The surface we are looking at is built mostly from helices, with a short strand alongside, and it has a hydrophobic middle and several acidic residues around the rim. It belongs to a DUF6932 family protein from Geodermatophilaceae, and the binder covering it was a nanobody. Every structure and outcome here was predicted by computer, and none was checked by experiment.

Here is the target: MVLDEPPRDVGEWQQAAAALREVVPVCAAWLGGSFLSETLEPNDIDCVWVVDEGLLNTARADPETRRYLSLFANGLIRQDDMRVDCSILPWRPRPGIEMEDARDQEYAMWRGYWDDFWQRVRNGPKGAPRTTADALPRRGYVEVVLDGFPE

And here is the starting nanobody: QVQLVESGGGSVQPGESLRLSCQASGRLFRLLSMAWYRQAPGKQRELVARIKTGGRTDYGDSAWGRFTISRDNTRNTVYLQMTSLNVEDTAVYYCNGELLLKSPDIPDNNYWGRGTQVTVSS

Here is the predicted structure of the unmutated complex.
Amino acid sequence: MVLDEPPRDVGEWQQAAAALREVVPVCAAWLGGSFLSETLEPNDIDCVWVVDEGLLNTARADPETRRYLSLFANGLIRQDDMRVDCSILPWRPRPGIEMEDARDQEYAMWRGYWDDFWQRVRNGPKGAPRTTADALPRRGYVEVVLDGFPE
Amino acid sequence: QVQLVESGGGSVQPGESLRLSCQASGRLFRLLSMAWYRQAPGKQRELVARIKTGGRTDYGDSAWGRFTISRDNTRNTVYLQMTSLNVEDTAVYYCNGELLLKSPDIPDNNYWGRGTQVTVSS
């Protein structure tokens, strides 16, 4: 399930979003994690910044900007009882569904990976061995539209 | 790489005011949770004030009601306005920045200035 509203009490996430938008337009953010459940520790937010592939590649041509962008591609926010893991999904829209080259396949793989990842809920205490029950699609994720998707 | 440079320290008499400034280099300032710490001779470094990236502030017990922390993201600067100073406020004051986000490509996530001396004496 994709909701249109951001999670509550997300000032630090909002500043991270503003910082990223200083160097690239950000189509949207996809948010998942335990904040979508009513657990005792609901502060695991996983965030994917959706950024146009072409604009992302242009920004990454500058070495200083590339290092700066790494904060959002592999970043971790830890504040109070909130943890946010960040990644970037380069947005690669195509009119057709056929995979014509390796970049199309890579995009489909990562988009599928994030979609699968967000729907999972851990079935046990932290640190316990993972089981196939952990792979069940038990929840949705939130899309927060920021700069929107280019036409 | 963030460099933090404090200024505004000096000698004052009890009851007077000082404003400390800390200038940060580079693009990372907006992502830093900024703080002022102080260390008097023979004592442990203690938190004076903190201002998070979202603007929320937190104050140590010794600063309550007398000191105000603020930040200006356009000038990459954090301030500590100190009023009603007394002798117990004599210390080296340090600017601190803690990076909101962590990355393997930017492994240092905690930055300190060299400090500025504040001396309160009659």

Residues are numbered sequentially along each chain, without an antibody numbering scheme. At the start, the nanobody's CDR1 lay against target residues including A19, E22 and Y68. CDR2 reached toward the target's E12, Q15 and D80, and CDR3 covered its L71, F72 and I77.

The first mutant, R30F with S103A, yielded a looser predicted binder than the start. In CDR1, R30 had formed a salt bridge with the target's E22, and in CDR3, S103 had hydrogen-bonded to the target's S70. Neither new side chain can make those polar contacts, but the mutant could not be placed reliably, and we cannot divide the blame.

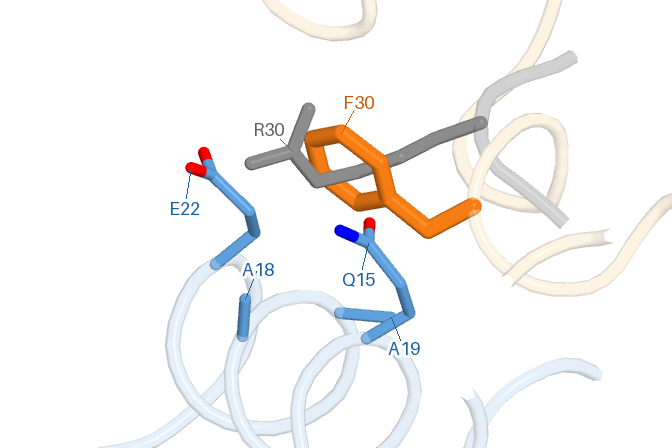
R30F is shown near target residues Q15, A18, A19 and E22, with the old side chain gray, the new one orange and the target's residues blue. The close-ups each come from a single predicted structure, whose polar contacts are dashed; the description keeps to bonds found in a majority of the models.

Next came L99I in CDR3: predicted binding deteriorated versus the start. The leucine had only grazed the target's L71, and the mutant's position was uncertain, so the contacts don't explain the loss.

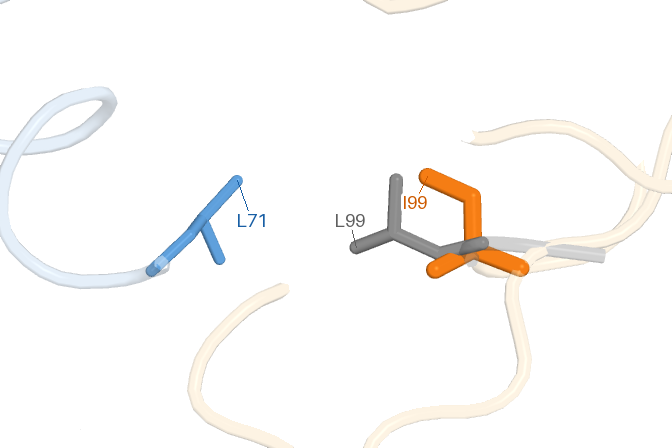
L99I is shown beside the target's L71.

The thing to know about L101F with D105E, both in CDR3, is that the pair weakened the modelled interaction. L101 had nestled against the target's L71, F72 and I77, while D105 rested on its S70. No dependable arrangement emerged for the mutant. A ring may have been too bulky for that patch, though the longer acid could also have been responsible.

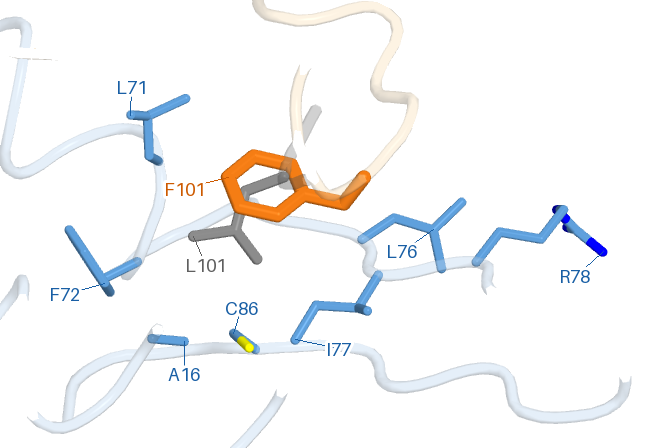
L101F is laid onto the earlier design's pose, among target residues including L71, F72 and I77.

With L101I alone, the predicted affinity rose. Isoleucine kept the contacts with the target's L71, F72 and I77 and added G75. Nearby, the binder's S103 gained a hydrogen bond to the backbone of target N74, and its P104 settled against that same residue. Perhaps branching closer to the backbone seated the loop better while keeping it hydrophobic. This became the best design so far.

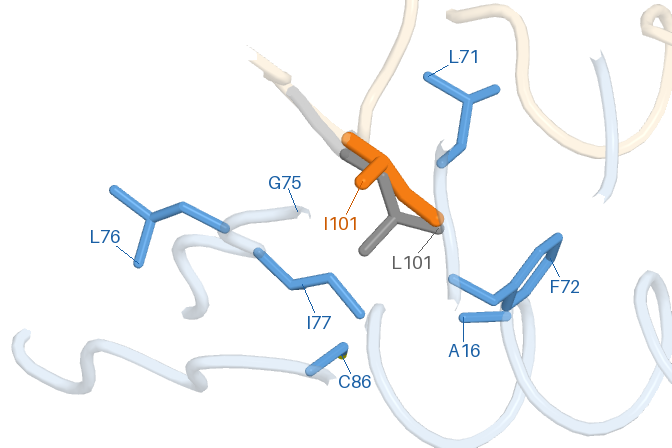
L101I is shown with the target's L71, F72, G75 and I77.

R30G and S103D, applied to that design, yielded a far looser binder in the prediction. R30 had engaged the target's Q15, A19 and E22, and S103 had touched its L71 and bonded to the N74 backbone. Glycine removed a whole side chain, and aspartate put a charge beside a hydrophobic residue. Either could have hurt, and there was no trustworthy structure to consult.

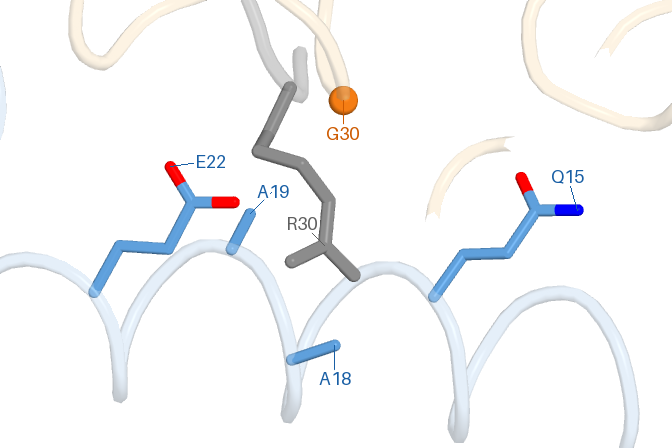
R30G is shown with the target's Q15, A18, A19 and E22.

Then L99Y: computed binding deteriorated sharply versus the best design so far. The leucine's faint contact with target L71 explains little, and the tyrosine could not be located with confidence. Since isoleucine had also fared poorly, leucine's particular shape may help support CDR3.

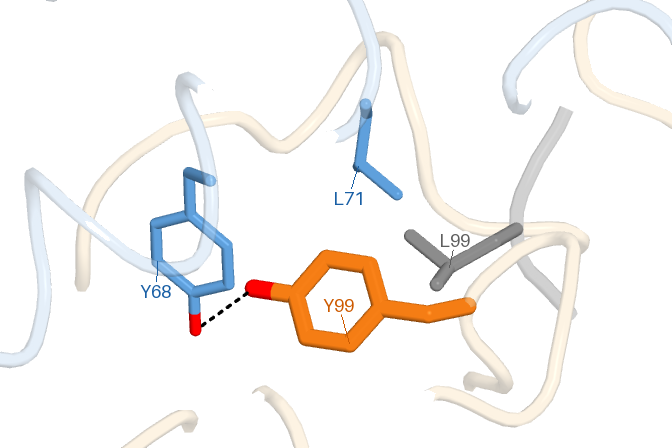
L99Y is shown near the target's Y68 and L71.

What I101N did was greatly weaken the predicted interaction, leaving the binder's placement unclear. Asparagine is close to isoleucine in size but polar, so it probably made a poor partner for the greasy side chains of target L71, F72 and I77. Isoleucine stayed.

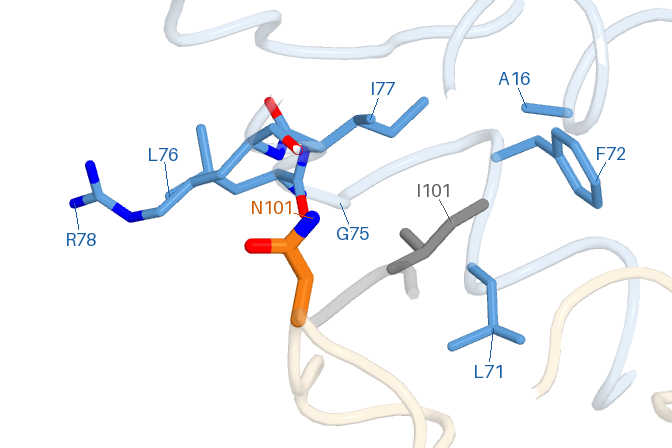
I101N is laid onto the earlier design's pose, near the target's L71, F72, G75 and I77.

With G54S and E98D together, the expected affinity went up. In CDR2, glycine had hardly reached the target's Q15, whereas serine rested against it. Position 98, in CDR3, made no lasting target contact before or after. The serine offers the visible explanation, but the shorter acid might have helped indirectly, and neither was tested alone. Both were carried forward alongside L101I.

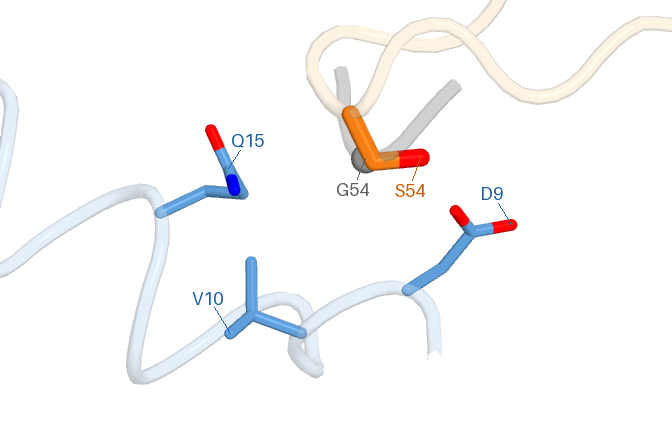
G54S is shown with the target's D9, V10 and Q15.

K52T, made in CDR2 of this new design, yielded a binder predicted to be about equivalent. The lysine had only brushed the target's E12, and threonine hydrogen-bonded to it. The binder's S54 gained contacts with target G11 and E12, and its R56 a salt bridge with target D80, while its L100 lost touch with target A16. The gains and the loss may have offset each other, and the lysine was kept.

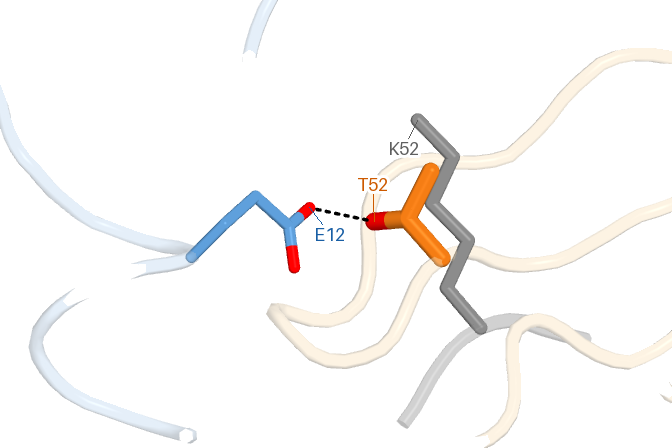
K52T is shown beside the target's E12.

On to R30W: modelled binding declined versus the best design so far. Tryptophan still lay against the target's A19 and E22, but arginine's salt bridge to E22 and hydrogen bond to Q15 were gone. That suggests this part of the rim rewards charge and hydrogen bonding more than simple coverage, which also fits the earlier mutants carrying phenylalanine or glycine here.

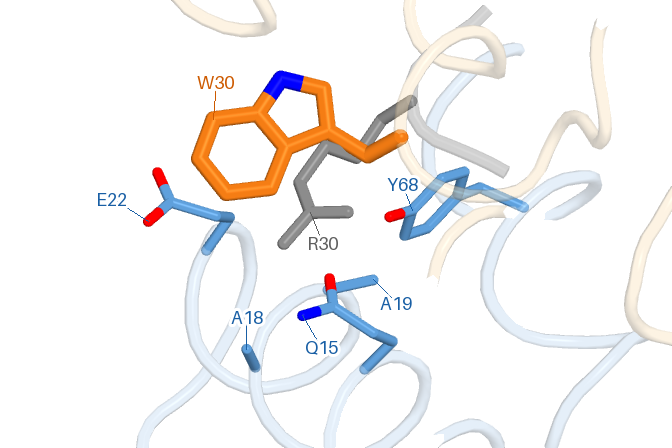
R30W is shown with target residues including Q15, A19 and E22.

The point about S103D, now on its own, is that it severely weakened the computed interaction. Serine had sat against target L71 and bonded to the backbone of target N74, and the mutant had no convincing placement. Aspartate is costly to bury and cannot donate a hydrogen bond as a hydroxyl does, which may be why. It could have been enough to sink the earlier pairing with R30G, though that doesn't clear the glycine.

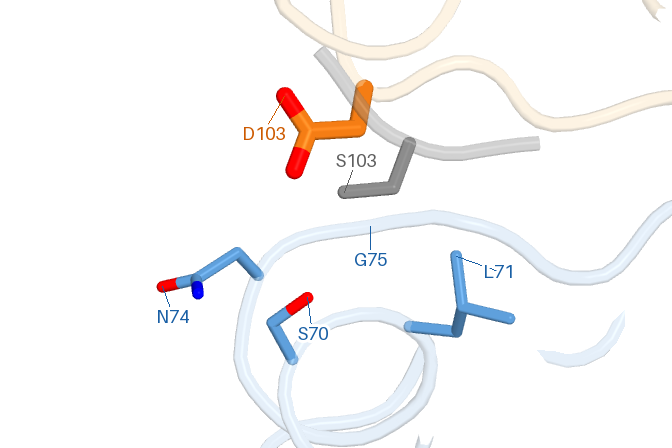
S103D is shown with the target's S70, L71, N74 and G75.

With L31F in CDR1, the predicted affinity fell a long way. Leucine had fitted among the target's A19, Y68 and F72. An aromatic ring might seem at home there, but the model could not settle on a complex, and my inference is that the space was too tight for it.

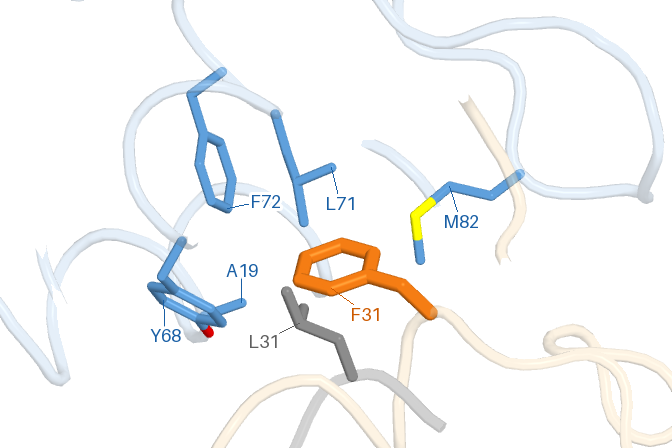
L31F is shown among target residues including A19, Y68 and F72.

S54R, applied to CDR2, yielded a looser predicted binder than the best design so far. Like serine, arginine lay against the target's Q15, and it added a contact with G11 and a salt bridge to D9. But the binder's R30 lost its hydrogen bond to Q15. That loss, perhaps with the cost of pinning down a long, flexible side chain, may have outweighed the gains. Serine stayed.

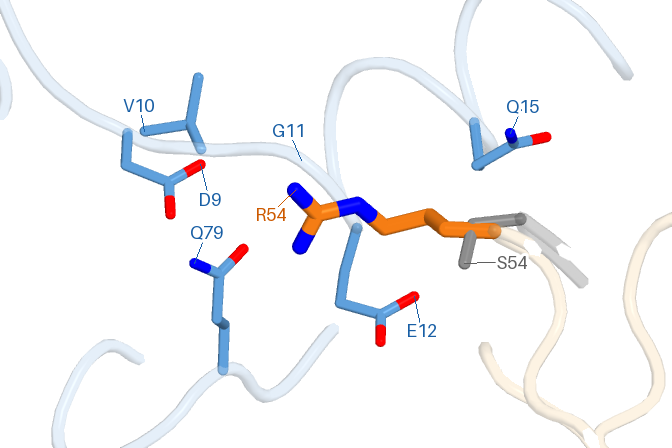
S54R is shown with target residues including D9, G11 and Q15.

Back in CDR1, L28F: computed binding improved over the best design so far. Leucine had leaned on the target's Y68, while phenylalanine stretched across R67, Y68 and L71. Here there was apparently room for a broad, flat side chain to cover more of the helix. The mutation was carried forward.

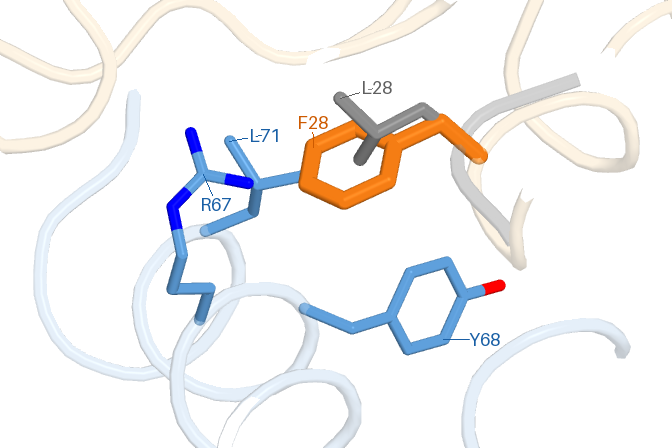
L28F is shown with the target's R67, Y68 and L71.

The thing to know about L31M is that it weakened the predicted interaction relative to that design. Methionine kept leucine's contacts with the target's A19, Y68 and F72 and also reached A16, while the binder's I101 gained a contact with target L76. The contacts alone don't explain the decline. Taken with L31F, it suggests that compact, branched leucine fitted this hollow better than a longer chain or a ring.

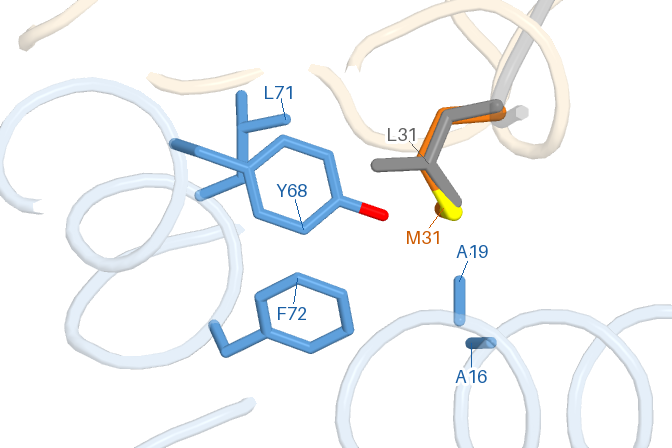
L31M is shown among target residues including A16, A19, Y68 and F72.

The best design overall therefore carried L28F, G54S, E98D and L101I. It was predicted to bind far better than the start, with moderate confidence in the modelled interface.

Here is its sequence: QVQLVESGGGSVQPGESLRLSCQASGRFFRLLSMAWYRQAPGKQRELVARIKTSGRTDYGDSAWGRFTISRDNTRNTVYLQMTSLNVEDTAVYYCNGDLLIKSPDIPDNNYWGRGTQVTVSS

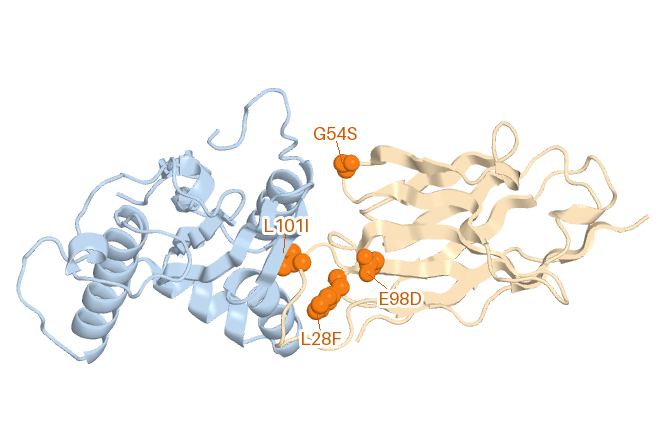
The whole final complex is shown with the target pale blue, the binder pale orange and the side chains that differ from the start as orange spheres.

So what does this target want from a binder? In the middle, the predictions favored hydrophobic side chains of a particular shape: isoleucine at binder position 101 against the target's L71, F72 and I77, leucine at 31 among its A19, Y68 and F72, and phenylalanine at 28 across its R67, Y68 and L71. Leucine was also preferred at 99, for reasons the contacts left unclear.

Around that core, they favored polar partners: arginine at binder position 30 for the target's E22 and Q15, and serine at 103 for its N74 backbone. Serine at 54, beside target Q15, was favored together with aspartate at 98, while 52 accepted either lysine or threonine.

The predictions argued against rings at binder positions 30, 31 and 99, a polar side chain at 101 and an acid at 103. And as S54R and L31M showed, a side chain that touched more of the target did not necessarily make a better predicted binder.